The starting design was a 64-residue minibinder with two strands and two helices, and it had no reliably predicted position on its target, a DUF7888 domain-containing protein from Agaricineae. All structures and binding outcomes here were computed, and none was checked by experiment.

Target: MSSRISAANALPVGDGWVDPKGVTVTAKPGGGGGLDPGLIADIVNIIKDIIDAIGKDDDNRGQFTKTLVSKMFASYPEYNWVCCHTAHSYRWDGQEGVDWAHDHEEFDIVIGGTIGYEIYWAGSGIFALHGDGGFENWAYIGSVSAKSEDGRLIMFSTP

Starting binder: QKDKNFKVKLEVNGKKVEITSEKQLRKLLIKLMDQSGMKPTPEYQKTMSEALKLFVDYVKKKMQ

This is the structural model for those sequences.
């Protein structure tokens, strides 16, 4: 169902947006909020599974970011999810560790080392991309109530 | 409601919207944030104000 979105008219392809309509929601785990060890373990395991599946190649970064936020949303659809490598800022509503949280992960998908991404999960709030865009640098999924024309300033509502 | 130096294009709920004043922008953002379902606590009011500032500052930076 996409009648409310009509989003096909709005923004450039590759601006980081992953449509939650294409994601099959799985059974929700028992509900912790914010910073949850089970959720962190799921992030780590999902990252490992994605790397094992797609292999080490800088050209796979876009597939990696999209797949990560899609899989996390499938398991935790009560949050919006952002994965971002480049410069950014944000203001998430509520208390860190309770209403939203983040995790820094290093991905072994480039030659000569790792590449770091910040991973956020949150209810409502605002995220702004300041650095380079494109799926290789960020992906996000969730309930978006507003975004700027360039697609870099995103307002999330609680899913 | 006109400010010649202020022009913002947003996508709101899938529709393109042009905002021509900072006052208009702030009203829209407050309305959208209020629809988020967050409680009207002092903590929410502070984070709402900070989020609004971030959004407005980003827009002003892009207009420069």
């Amino acid at each position: 169902m996409s009648s409310r979105i009509s989003a096909a008219n709005a923004l450039p392809v590759g601006d980081g947006w992953v449509d939650p309509k294409g994601v099959t929601v799985t059974a929700k785990p028992g509900g912790g909020g914010g910073l949850d060890p089970g959720l962190i373990a799921d992030i780590v395991n999902i990252i490992k599974d994605i790397i094992d599946a797609i292999g080490k190649d800088d050209d796979n970064r876009g597939q990696f970011t999209k797949t990560l936020v899609s899989k996390m949303f499938a398991s935790y659809p009560e949050y919006n999810w952002v994965c971002c490598h480049t410069a950014h800022s944000y203001r998430w509503d509520g208390q860190e560790g309770v209403d939203w949280a983040h995790d820094h992960e290093e991905f072994d998908i480039v030659i000569g080392g790792t590449i770091g991404y910040e991973i956020y999960w949150a209810g409502s709030g605002i995220f702004a991309l300041h650095g380079d865009g494109g799926f290789e640098n960020w992906a996000y999924i969730g309930s978006v109530s507003a975004k700027s024309e360039d697609g870099r300033l995103i307002m999330f509502s609680t899913p | 409601q006109k400010d010649k130096n202020f022009k913002v294009k947003l996508e709101v709920n899938g529709k393109k919207v042009e905002i021509t004043s900072e006052k208009q922008l702030r009203k829209l953002l407050i309305k959208l944030m209020d629809q988020s379902g967050m409680k009207p606590t002092p903590e929410y009011q502070k984070t709402m104000s900070e989020a609004l500032k971030l959004f407005v500052d980003y827009v002003k930076k892009k207009m420069q």

Each trial made swaps in the best design so far and was compared with it. Target residues are identified as such, and all others belong to the binder.

Trial 1 combined K9E in the first strand with E50D in the second helix, and predicted binding was weaker. One swap reversed a charge and the other shortened an acidic side chain. Neither design settled on the target, so no contact could explain the decline.

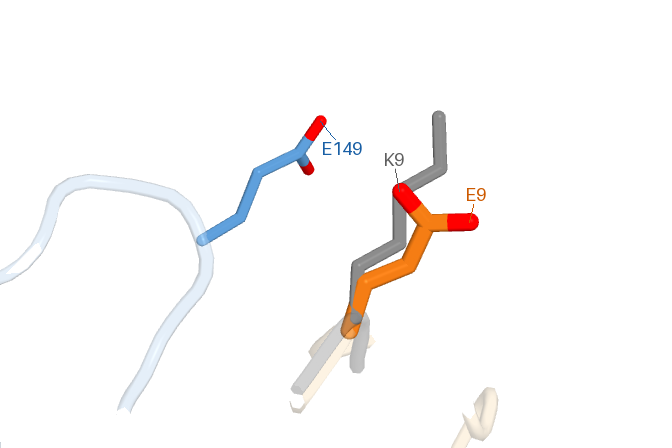
K9E near target Glu149, with the old side chain gray, the new one orange and target residues blue. Throughout, dashed lines are the polar contacts of just the one model drawn; the text counts only contacts that most of the models share.

In trial 2, A51L and F55W were predicted to diminish binding. Both enlarged hydrophobic side chains on the second helix, but the added bulk brought no dependable placement.

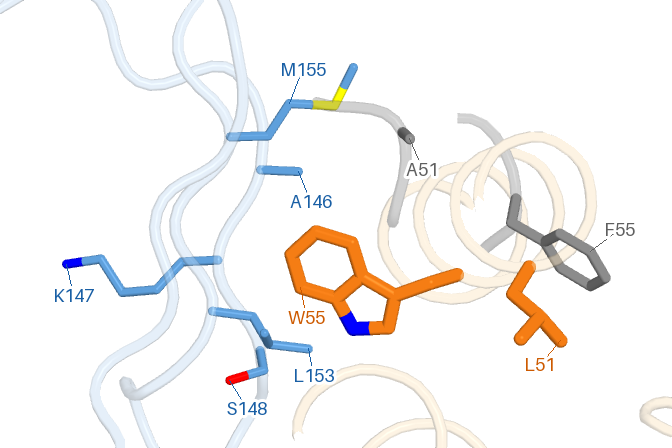
F55W and A51L near target Ala146, Lys147, Ser148, Leu153 and Met155.

Trial 3 introduced K9D, E50K and A51I, and predicted affinity decreased. With opposite charge reversals on strand and helix, and a branched side chain replacing alanine, the binder still had no defined interface.

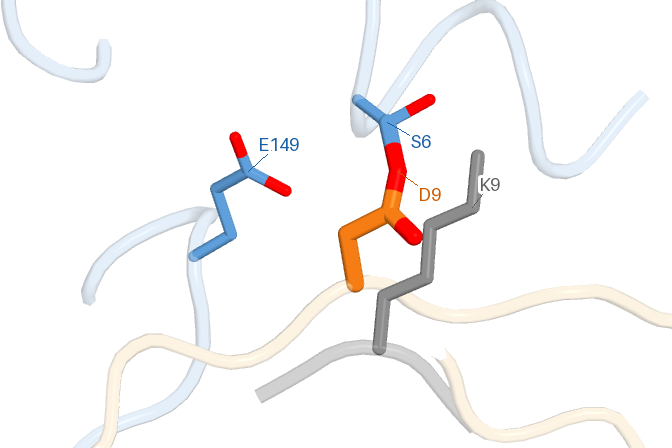
K9D near target Ser6 and Glu149.

L10Q and V59A, in trial 4, gave weaker predicted binding. Making a strand residue polar and trimming a helix residue could both loosen a small hydrophobic core, though no reliable complex supported that guess.

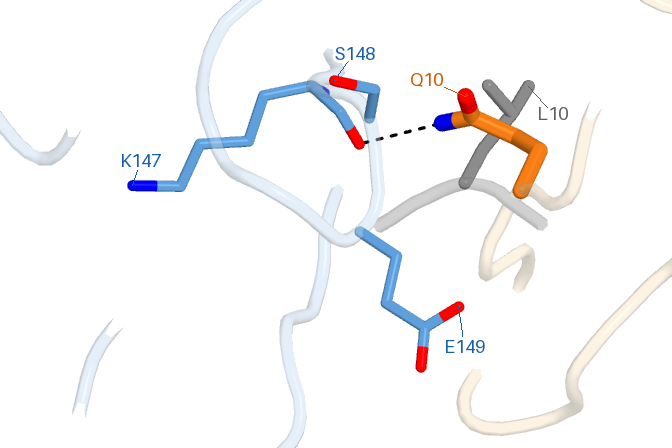
L10Q near target Lys147, Ser148 and Glu149.

Trial 5 made E11H, K16V and T47L, which were predicted to diminish binding. Each strand lost a charge and the second helix lost a hydroxyl, while the binder's position remained uncertain.

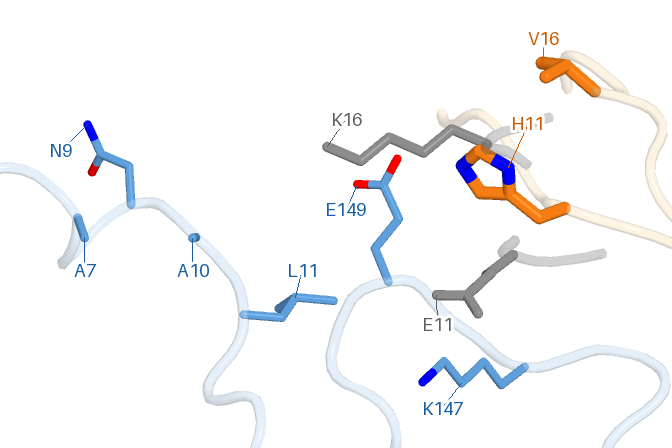
E11H and K16V near target Ala7, Asn9, Ala10, Leu11, Lys147 and Glu149.

With G14N, E50D and L54Y in trial 6, predicted affinity decreased. The swaps replaced a flexible loop glycine, shortened Glu50 and put a hydroxyl-bearing ring on the second helix. Again there were no trustworthy contacts to interpret.

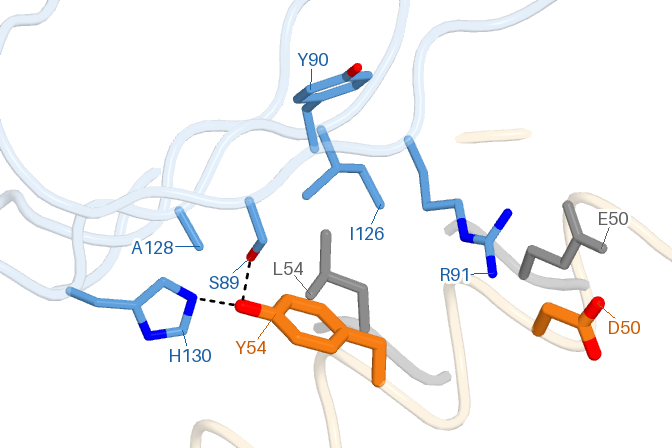
L54Y and E50D near target Ser89, Tyr90, Arg91, Ile126, Ala128 and His130.

Trial 7 tried K16I, M38Y and L52M, and predicted binding was essentially unchanged. These swaps, in the second strand, the loop between the helices and the second helix, left the binder unplaced. The starting design remained the best design so far.

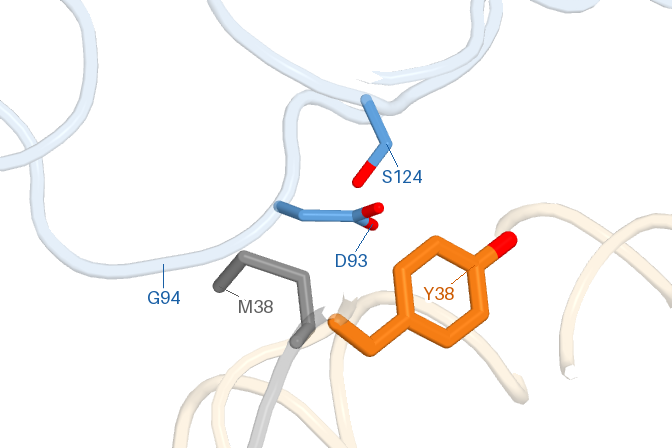
M38Y near target Asp93, Gly94 and Ser124.

Trial 8 paired K15R with Y44R and was predicted to boost binding. The binder now adopted a defined position. Arg15, on the second strand, made no lasting target contact, while Arg44, on the second helix, formed a salt bridge with target Asp93. A positive charge facing an acidic loop, where tyrosine had offered none, was a plausible anchor, although the swaps were not tested separately. Both were carried forward.

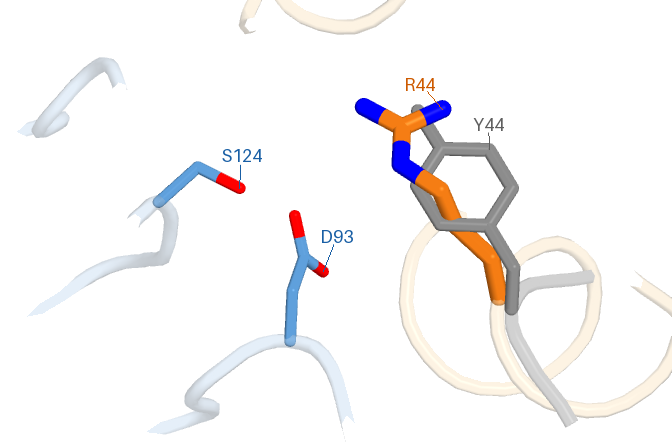
Y44R near target Asp93 and Ser124.

In trial 9, M38Q and E50M weakened predicted binding. Met38 had rested against target Asp93, and the more polar glutamine kept no regular contact. Position 50 still lay against target Arg91, but without a negative charge to complement it. Either change could have been costly.

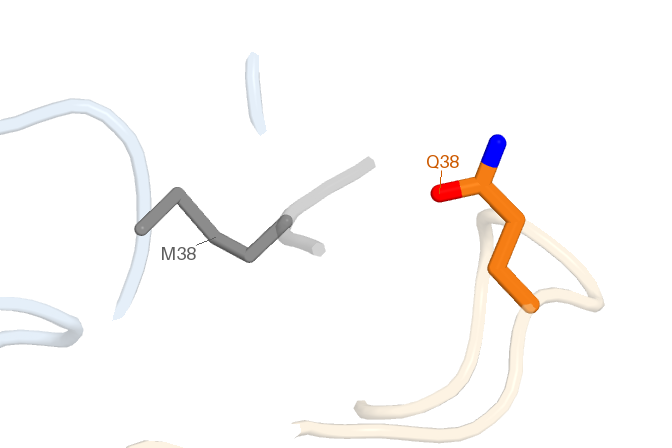
M38Q, with no target residue close enough to be drawn.

Trial 10 made L29F and E50W, and predicted affinity decreased sharply. Leu29, on the first helix, had touched target Met155, and Glu50 had touched target Arg91. With rings at both positions the binder lost its defined placement, perhaps because they needed more room than was available.

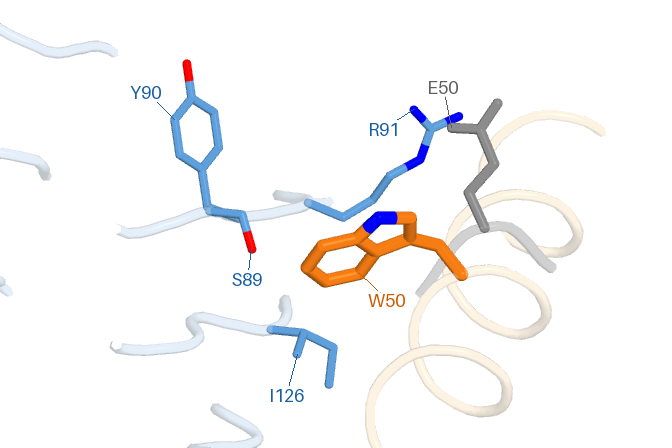
E50W near target Ser89, Tyr90, Arg91 and Ile126.

L32I and L54Q, in trial 11, were predicted to diminish binding greatly. Leu32 had leaned on target Met155, and Leu54 on target Arg91 and Ile126, but the variant could not be placed reliably. Glutamine probably suited that largely nonpolar contact poorly, and isoleucine's branching near the backbone may also have disturbed the first helix.

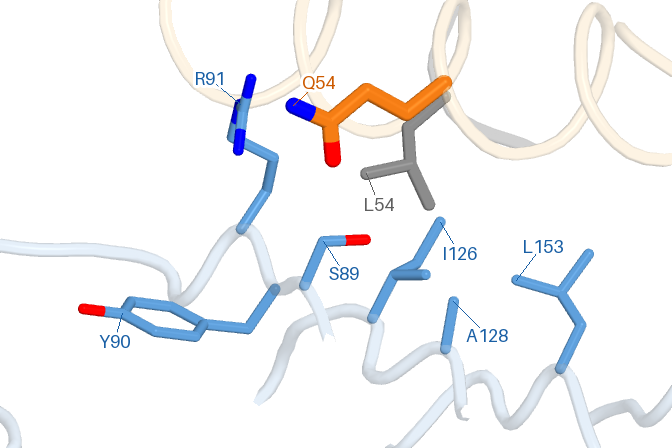
L54Q near target Ser89, Tyr90, Arg91, Ile126, Ala128 and Leu153.

Trial 12 combined E50Q with F55V, and predicted binding was weaker. Gln50 stayed against target Arg91. Phe55 had spanned target Ile126, Leu153 and Met155, whereas valine reached only Leu153, suggesting that it was too small for this hydrophobic patch.

The contacts also shifted elsewhere. Leu10 met target Lys147 and Ser148, and Tyr58 hydrogen-bonded to that serine, but Met33 left target Met155 and Ser36 lost its hydrogen bonds with target Thr158.

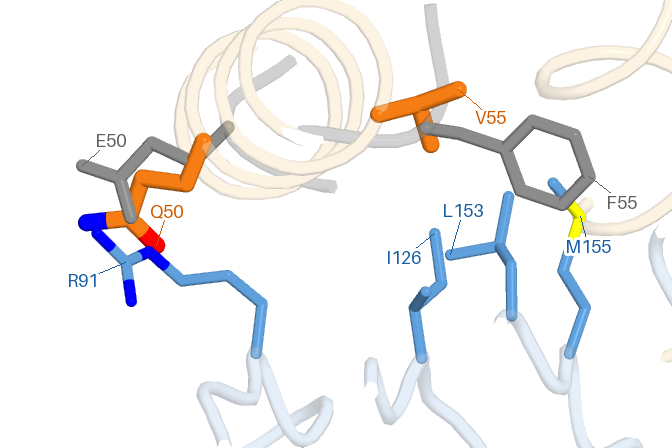
F55V and E50Q near target Arg91, Ile126, Leu153 and Met155.

With E11L, Y58W and K62Q in trial 13, predicted affinity decreased steeply. No dependable complex remained. Glu11 had paired with target Lys147 through both backbone hydrogen bonding and a salt bridge. Tyr58 had lain against target Ala128, His130, Arg152 and Leu153 and hydrogen-bonded to target Asp150, which also formed a salt bridge with Lys62. Removing those charge pairs, or crowding position 58 with tryptophan, could have explained the loss.

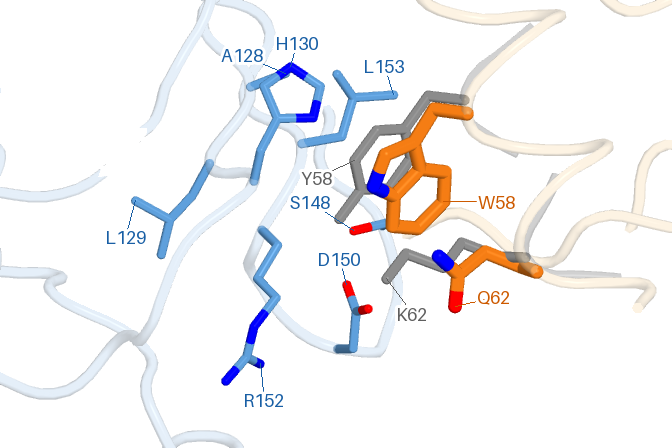
Y58W and K62Q near target Ala128, His130, Asp150, Arg152 and Leu153.

Trial 14 introduced K4P and L54F, and predicted binding was much stronger. Position 4, in the opening loop, had no sustained target contact before or after. Phe54 kept leucine's contacts with target Arg91 and Ile126 and extended to target Ser89 and Ala128. Its broad ring probably covered these strands better, though an indirect effect of proline could not be excluded. Tyrosine here had not rescued the unplaced binder in trial 6, but it had carried a hydroxyl and come with different swaps.

Elsewhere, Met38 reached target Gly123 and Thr47 hydrogen-bonded to the backbone of target Gly94. Leu29, Glu50 and Tyr58 lost contact with target Met155, Arg91 and His130, respectively. Both swaps were kept.

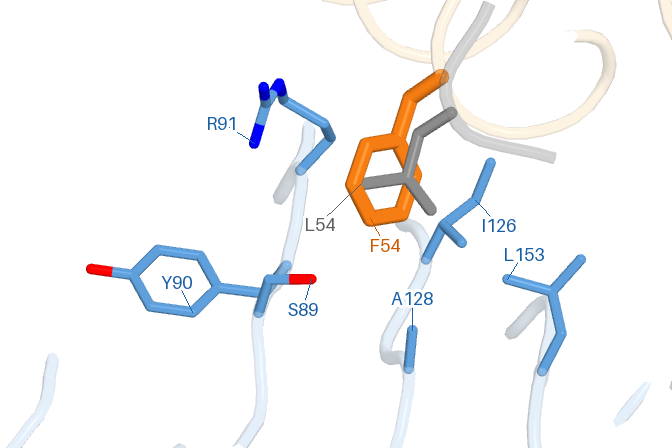
L54F near target Ser89, Tyr90, Arg91, Ile126, Ala128 and Leu153.

In trial 15, K9L, G37Q and R44Y were predicted to diminish binding severely. Lys9 had rested on target Glu149 and paired with its backbone, Gly37 had grazed target Thr158, and Arg44 had formed the salt bridge with target Asp93. The variant had no settled position. Losing positive charges beside acidic residues was a reasonable explanation, but replacing the loop glycine might also have mattered.

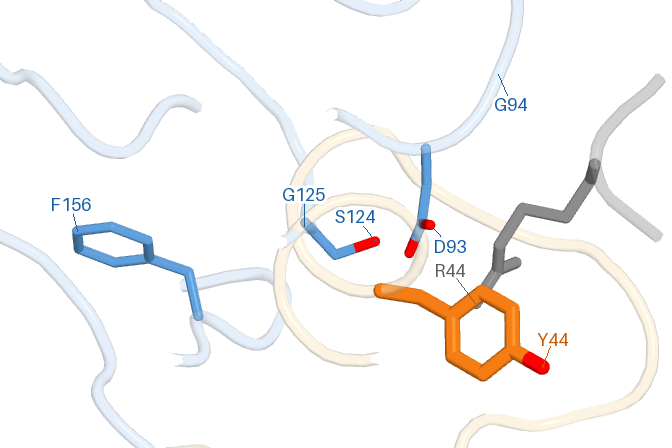
R44Y near target Asp93, Gly94, Ser124, Gly125 and Phe156.

K2N and N5G, in trial 16, left predicted affinity about level. Neither position in the opening loop engaged the target, before or after. Met38 lost contact with target Asp99 and Gly123 at no evident cost, and the swaps were not retained.

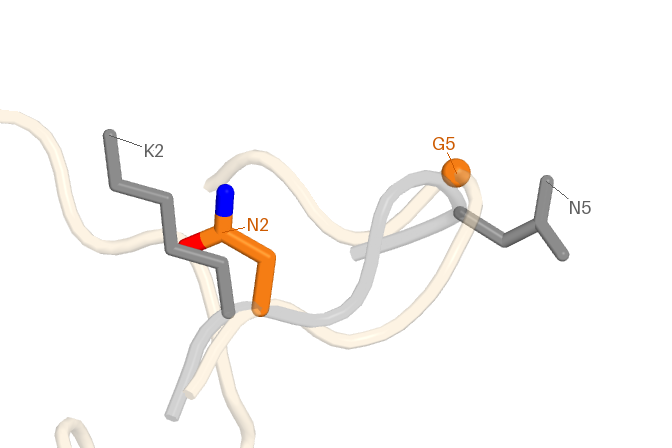
K2N and N5G, with no target residue close enough to be drawn.

Trial 17 made V12M, E50L and V59F, and predicted binding was far weaker. The original residues had only brushed the target: Val12 at target Ala146 and Ser145, Glu50 at target Arg91, and Val59 at target Leu153. Those light contacts did not explain why the binder lost its placement, although enlarging both valines might have strained its own packing.

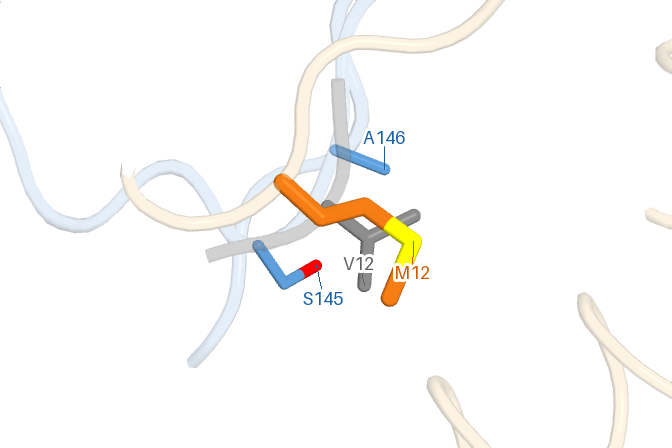
V12M near target Ser145 and Ala146.

Trial 18 combined N5G, R15K and Y58I, and predicted affinity increased. Positions 5 and 15 stayed clear of the interface, so the complex evidently did not need Arg15. Tyr58 had touched target Ala128 and Leu153, while isoleucine touched only Leu153. Meanwhile, Leu29 regained target Met155 and Phe54 reached target Tyr90. A smaller side chain at 58 may have let the helices settle better, but that swap was not isolated. All three were carried forward.

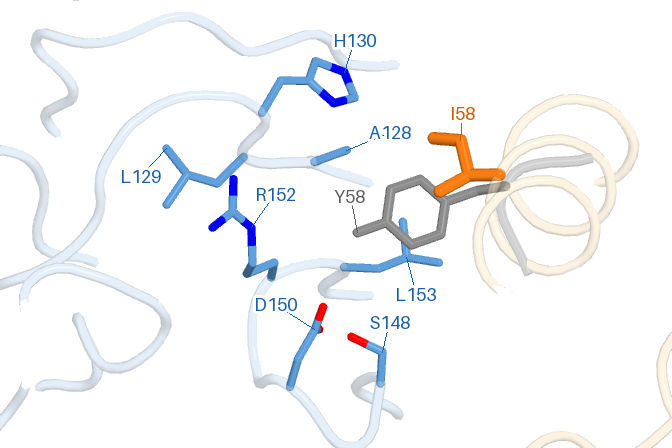
Y58I near target Ala128, His130, Asp150, Arg152 and Leu153.

In trial 19, M33F and M38P were predicted to diminish binding. Phe33 kept methionine's contact with target Met155 and added target Ser124 and Ile126. Met38, however, had stretched across target Asp93, Asp99, Gly123, Ser124 and Thr158, and proline held none of them. As with glutamine earlier, losing methionine's long, flexible, nonpolar chain was a likely cost.

Thr47 gained a hydrogen bond to target Asp93, but Ser36 lost its backbone pairing with target Thr158, Leu29 left target Met155, and Glu43 left target Gly94.

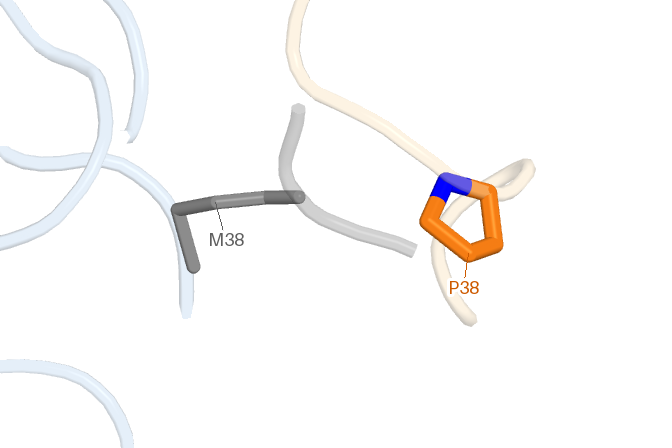
M38P, with no target residue close enough to be drawn.

The best design overall came from trial 18 and carried K4P, N5G, Y44R, L54F and Y58I, with Lys15 restored. Its interface was confidently modelled, and its predicted binding was far stronger than that of the starting design.

Final binder: QKDPGFKVKLEVNGKKVEITSEKQLRKLLIKLMDQSGMKPTPERQKTMSEALKFFVDIVKKKMQ

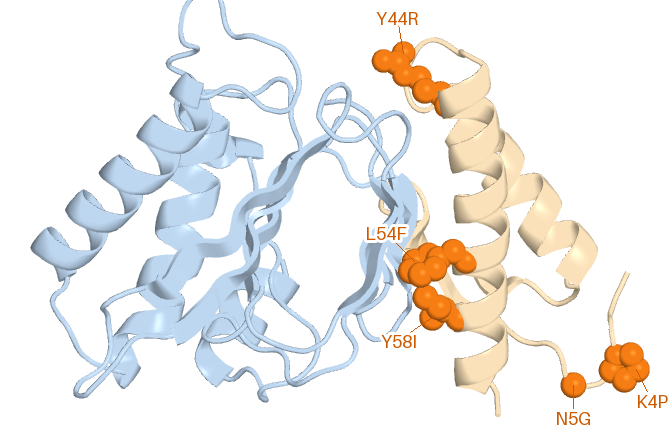
The final complex, with the target pale blue, the binder pale orange and side chains that differ from the start as orange spheres.

For this target, the predictions favored hydrophobic helix faces laid across its strands. Phe54 covered target Ser89, Tyr90, Arg91, Ile126 and Ala128, and Phe55 covered target Ile126, Leu153 and Met155. Smaller nonpolar side chains completed the surface: Ala51 on target Ile126, Ile58 on target Leu153, and Leu29, Leu32 and Met33 on target Met155.

Around that center, they favored backbone pairing of Lys9, Glu11, Asn13 and Ser36 with target Glu149, Lys147, Ser145 and Thr158, respectively. The target's loops suited a flexible Met38, a hydrogen bond from Thr47 to target Gly94, and positive charges at 44 and 62. Arg44 finally paired with target Asp99, having earlier met target Asp93, and Lys62 paired with target Asp150.

Since every trial combined swaps, the cautions apply less firmly to any single position. The predictions favored keeping Glu50 and those positive charges, and avoiding glutamine at 54, valine at 55, glutamine or proline at 38, and extra bulk at 12, 29, 58 and 59.